Side-chain replacements in a nanobody designed against SpoVG

The target is the putative septation protein SpoVG from Bacillota.

Target sequence: MNVTDVKIRKMNTIGPVKAIASVTIDNEFVIHEVKVVEGPNGIFVAMPSRRTADGKYRDIAHPVSPEARALVTGIVLETYERAKSSLLSSVGI

Starting nanobody, numbered sequentially rather than by an antibody scheme: QVQLQESGGGLVQPGGSLRLSCAASGFTFRYYGMSWVRQAPGEGREWVSDIGIREFYTYYADSVKGRFTIARDNVKNTLYLLMDSLKSDDTAVYYCARIAGEARRRGAFDYWGQGTQVTVSS

All structures and effects on binding described here are computed, so they are plausible estimates and not measurements.

The first variant carries Thr28Gly in the nanobody's CDR1 loop and ranks far lower than the starting design. Thr28 hydrogen-bonds to Glu67, on a target helix, through both its backbone and its side chain. Glycine removes the hydroxyl and makes the backbone more flexible, which probably undermines both bonds. The starting design remains the current lead.

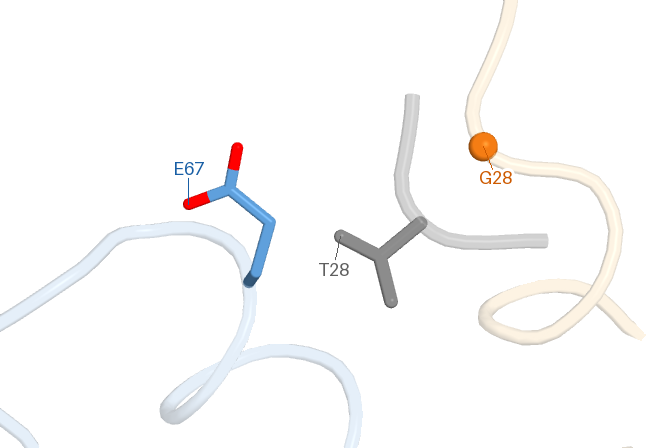
Thr28Gly beside target Glu67, with the old side chain in gray, the new residue in orange and the target in blue. In every panel, a dashed line is a polar contact in that particular model; the description keeps to bonds found in a majority of the models.

Arg104Leu, in CDR3, underperforms the current lead in silico by a wide margin. Arg104 rests against Asn41 in a target loop, whereas the leucine variant cannot be placed reliably on the target. A branched hydrocarbon may be a poor substitute for a long, polar side chain next to an amide.

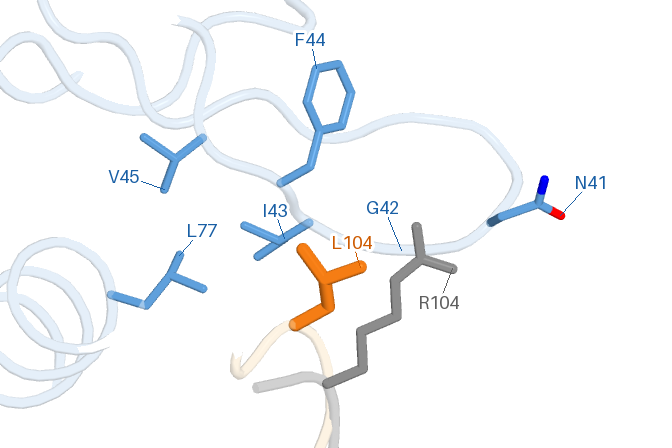
Arg104Leu with target residues Asn41 to Val45 and Leu77.

With Gly52Tyr in CDR2, the nanobody is predicted to bind much worse. Gly52 only grazes target Glu78, but its neighbours Ile53 and Arg54 both hydrogen-bond to that glutamate through their backbones. A bulky ring could crowd the loop out of the shape these bonds require.

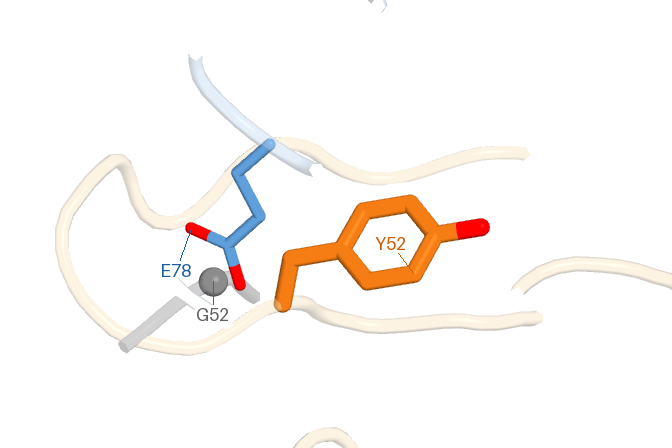
Gly52Tyr beside target Glu78.

The CDR2 replacement Tyr57Lys ranks far worse than the current lead. Tyr57 lies against Glu78 and Arg82, one helical turn apart on the target. Lysine might seem a natural partner for the glutamate, but it gives up the broad ring and brings a positive charge near the arginine. Either effect could contribute to the drop.

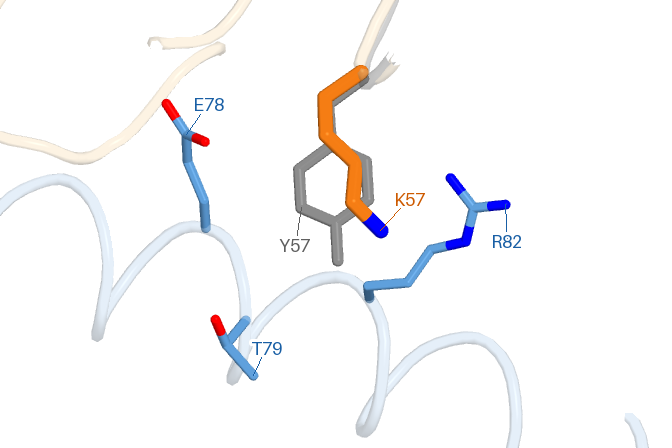
Tyr57Lys overlaid on the lead's pose, with target Glu78, Thr79 and Arg82.

Arg30Asp reverses a charge in CDR1, and the variant ranks much lower. Arg30 reaches the target's N-terminus, forming hydrogen bonds with the backbone of Met1 and with Asn2. The aspartate side chain is far shorter and normally cannot donate a hydrogen bond, so it is unlikely to take over this role.

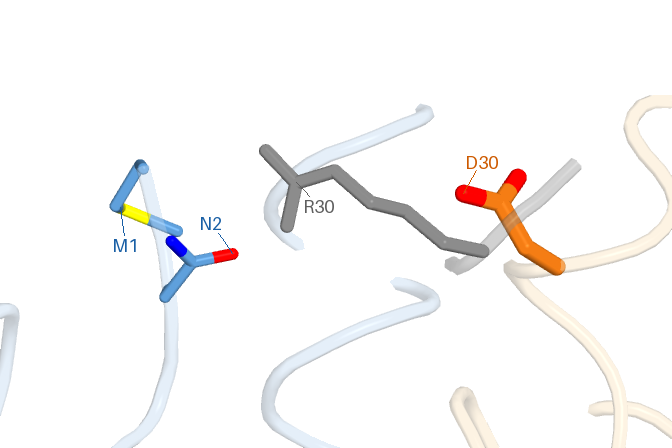
Arg30Asp with target Met1 and Asn2.

Arg54Asn, in CDR2, is predicted to bind worse than the current lead. Arg54 leans on target Ile75 and hydrogen-bonds to Thr79, while its backbone engages Glu78. Asparagine could in principle keep the backbone bond but probably lacks the reach for the other contacts. The variant's modelled position is too uncertain to confirm this.

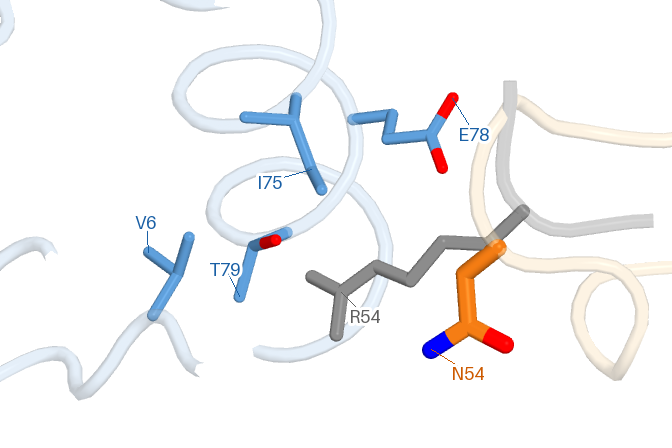
Arg54Asn with target Val6, Ile75, Glu78 and Thr79.

Gly52Leu places an aliphatic side chain in CDR2 and ranks far lower. As with tyrosine, the glycine's glancing contact with target Glu78 gives way to a complex with no well-defined arrangement. The two results suggest that this position has little room, or needs a backbone conformation that glycine adopts most easily.

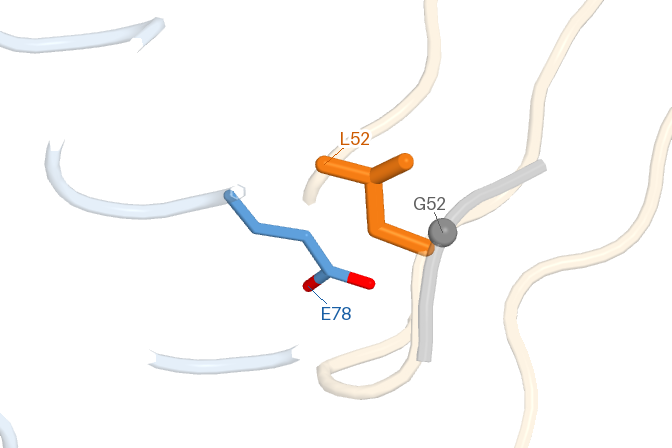
Gly52Leu beside target Glu78.

In CDR3, Gly101Arg greatly underperforms the current lead in silico. Gly101 brushes Ala70, Thr73 and Gly74, small residues on the target's helical surface. Such a surface lets a loop approach closely, probably leaving no space for arginine. A residue that makes little contact can still be hard to replace.

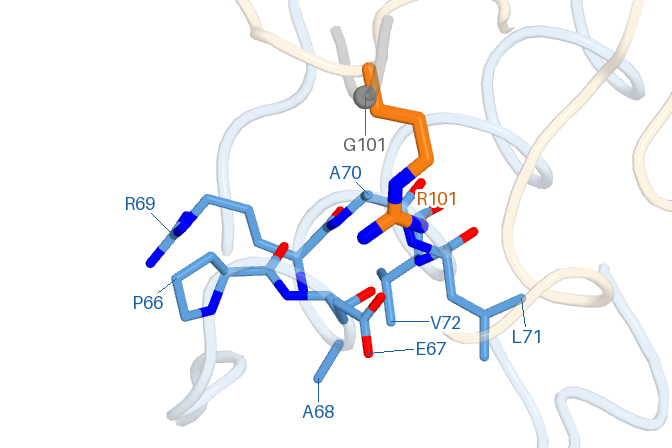
Gly101Arg overlaid on the lead's pose, with target residues Pro66 to Val72.

The variant with Tyr31Met in CDR1 ranks far worse. Tyr31 does two jobs, packing against target Glu67 and Leu71 and hydrogen-bonding to the backbone of target Met1. Methionine is hydrophobic enough to suit the leucine, but it has neither a rigid ring nor a hydroxyl, and the loss of these features is a likely cause.

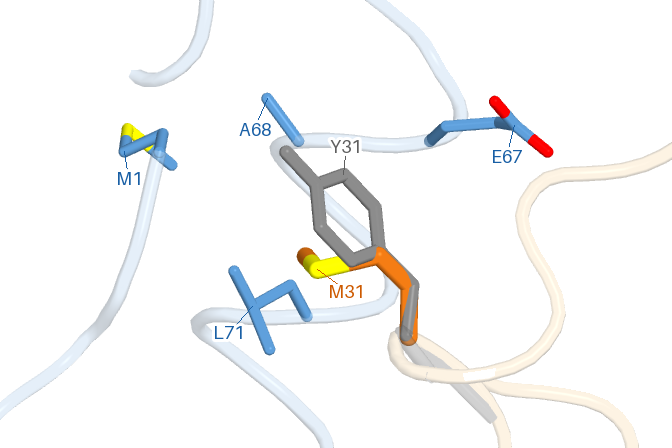
Tyr31Met overlaid on the lead's pose, with target Met1, Glu67, Ala68 and Leu71.

Arg104Ser, in CDR3, ranks lower than the current lead. Serine is probably too short to reproduce the arginine's contact with target Asn41, although no dependable complex emerges to show it. The penalty is smaller than with leucine, which would fit a site that favors both length and polarity.

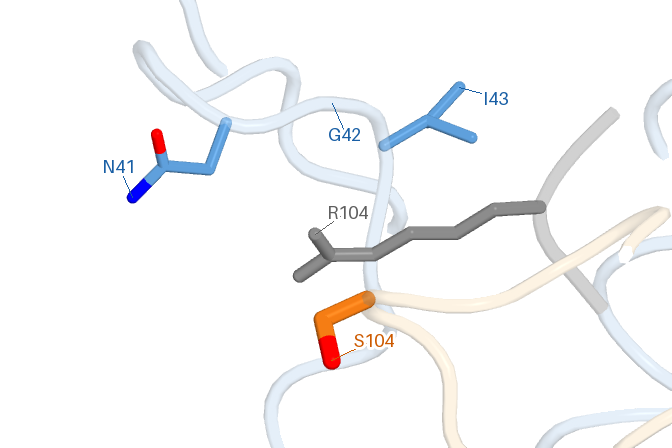
Arg104Ser overlaid on the lead's pose, with target Asn41, Gly42 and Ile43.

Phe27Arg, at the start of CDR1, is predicted to bind much worse. Phe27 makes only marginal contact with target Glu67, too little to explain the result. In nanobodies this phenylalanine commonly tucks inward to support CDR1, so a charged replacement may disturb the loop that presents Thr28, Arg30 and Tyr31.

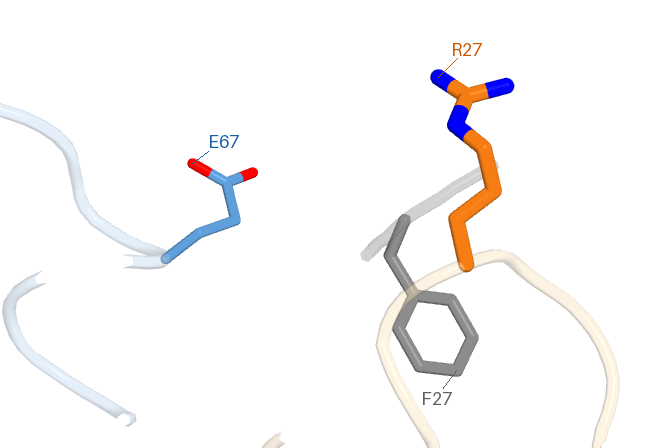
Phe27Arg beside target Glu67.

Tyr57His exchanges one aromatic ring for another in CDR2 and ranks far lower. The tyrosine spans target Glu78 and Arg82, whereas the histidine variant has no trustworthy placement. Aromatic character alone appears insufficient, perhaps because the smaller, more polar imidazole covers less of these long side chains.

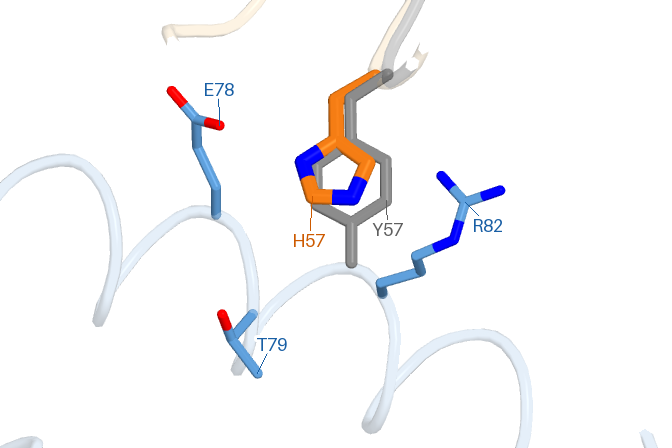
Tyr57His with target Glu78, Thr79 and Arg82.

Ala103Ile, in CDR3, outperforms the current lead in silico. Ala103 lightly touches target Leu77, while isoleucine instead just reaches Ile43 and Phe44 on a target strand. Elsewhere, nanobody Arg54 loses its packing against target Ile75. A larger nonpolar side chain plausibly suits the hydrophobic strand residues, though such faint contacts explain the gain only in part. This variant becomes the current lead.

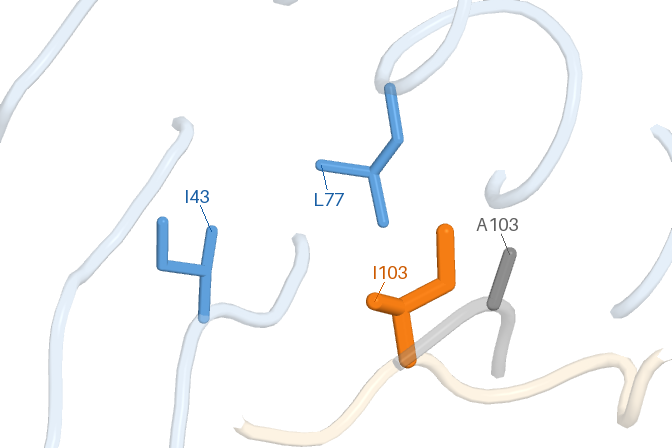
Ala103Ile with target Ile43 and Leu77.

Adding Phe56Asp in CDR2 gives a variant that ranks higher than the current lead. Phe56 has no consistent contact with the target, and the aspartate sits at the very edge of contact with target Arg82. The benefit may come from removing an unused hydrophobic ring, from placing a negative charge in the arginine's vicinity, or from both. The current lead now carries Asp56 and Ile103.

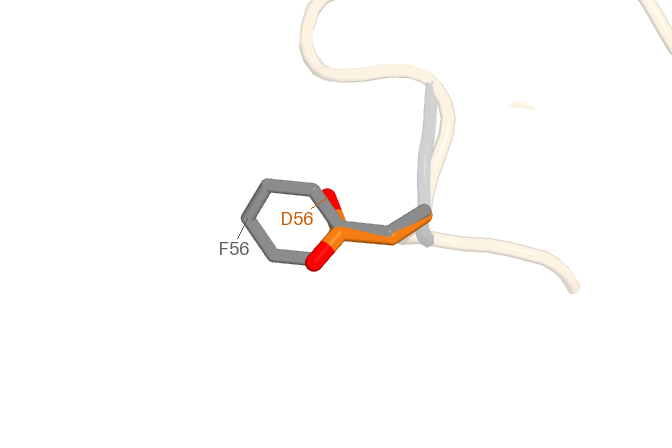
Phe56Asp, with no target residue near enough to be drawn.

With Glu102Leu in CDR3, the design ranks far worse. In the current lead, Glu102 lies against Arg69 on the target's helical surface. No salt bridge is modelled, but the opposite charges probably favor the pairing. Leucine offers similar bulk without that attraction, and the replacement is not kept.

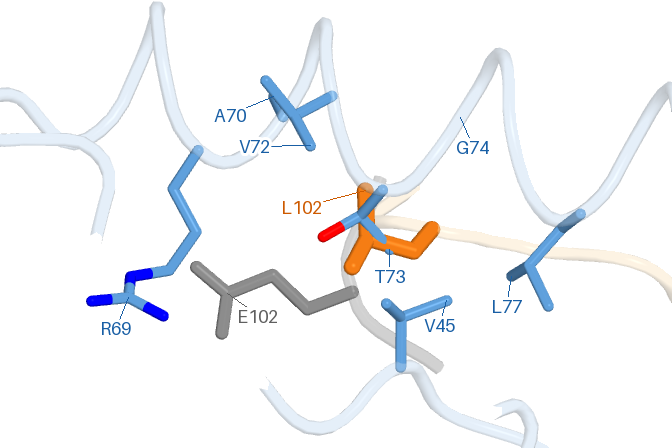
Glu102Leu overlaid on the lead's pose, with target residues including Arg69, Ala70 and Thr73.

Tyr57Gln, in CDR2, is predicted to bind much worse than the current lead. Glutamine can form hydrogen bonds but has no broad face to lay across target Glu78 and Arg82. Since lysine and histidine also fall far short, the size and flatness of the tyrosine ring seem to be what matters here.

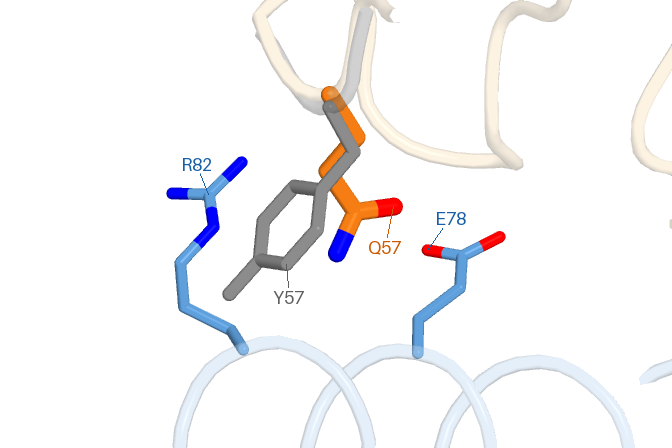
Tyr57Gln overlaid on the lead's pose, with target Glu78 and Arg82.

The CDR1 replacement Tyr32Ile underperforms heavily in silico. Tyr32 covers target Glu67 and Ala70, and with isoleucine the nanobody's position becomes uncertain. A shorter side chain that branches near the backbone probably cannot cover the same stretch of helix, so the current lead keeps its tyrosine.

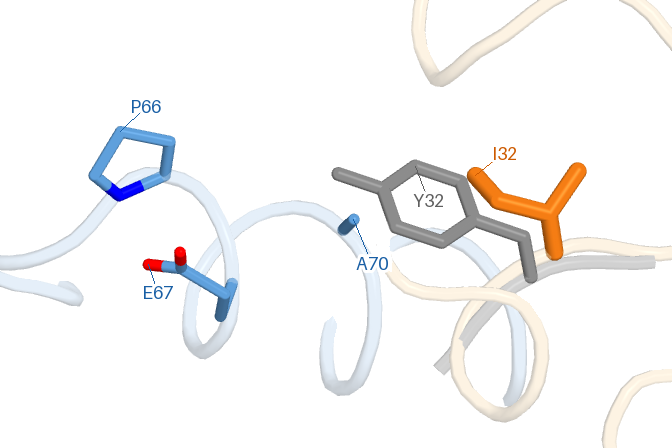
Tyr32Ile with target Pro66, Glu67 and Ala70.

Ala100His, in CDR3, ranks better than the current lead. Neither alanine nor histidine makes a persistent contact with the target, so direct interactions do not explain the gain. However, nanobody Ile103 now packs against target Phe44, which suggests that histidine acts indirectly by adjusting the shape of CDR3. The replacement is kept.

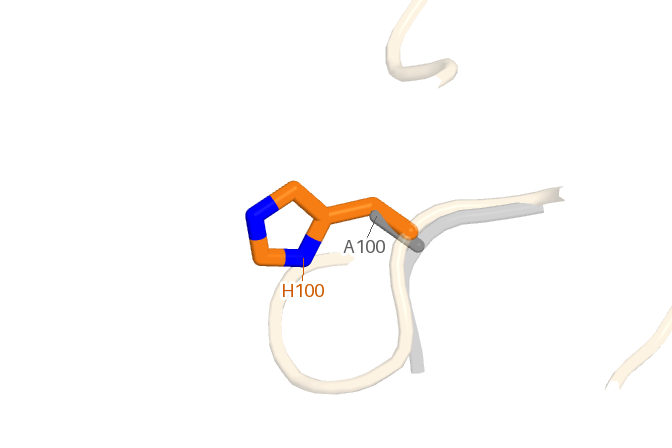
Ala100His, with no target residue near enough to be drawn.

The best design overall combines Phe56Asp, Ala100His and Ile103 from the Ala103Ile replacement. It ranks far higher than the starting design, and its interface is predicted with confidence.

Final sequence: QVQLQESGGGLVQPGGSLRLSCAASGFTFRYYGMSWVRQAPGEGREWVSDIGIREDYTYYADSVKGRFTIARDNVKNTLYLLMDSLKSDDTAVYYCARIHGEIRRRGAFDYWGQGTQVTVSS

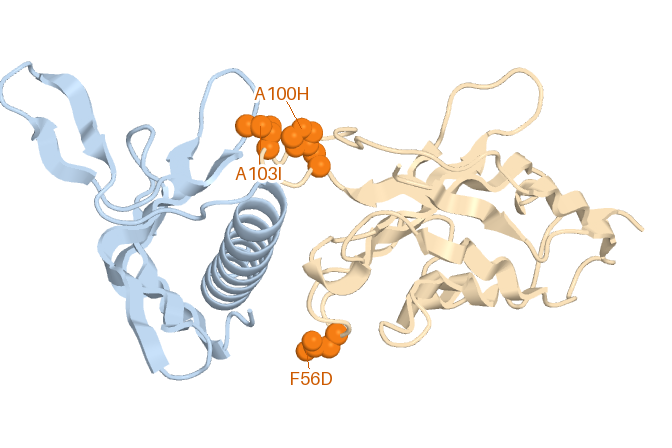
The whole final complex, with the target in pale blue, the nanobody in pale orange and the side chains that differ from the start as orange spheres.

The predictions favor a binder that follows the helical surface of SpoVG from Glu67 to Arg82. In CDR1, this calls for a hydroxyl at Thr28 to bond with target Glu67, a long donor at Arg30 to reach target Asn2, and the rings of Tyr31 and Tyr32 over target Glu67, Ala70 and Leu71. In CDR2, hydrophobic Ile53, which was never varied, covers target Leu71, Gly74 and Ile75. Long, charged Arg54 forms a salt bridge with target Glu78 in the final model and also contacts Ile75 and Thr79. The full ring of Tyr57 spans target Glu78 and Arg82, with aspartate preferred to phenylalanine beside it.

In CDR3, the predictions favor acidic Glu102 against target Arg69, nonpolar Ile103 against target Gly42 and Phe44, and His100 as a possible support for the loop. Position 104 does best with arginine, which in the final model pairs backbone to backbone with target Ile43 and rests on Leu77. The changes to avoid are adding bulk at nanobody Gly52 or Gly101, putting a positive charge in place of Phe27, exchanging the interface tyrosines for smaller or more flexible residues, and removing the polar groups that meet the target's own.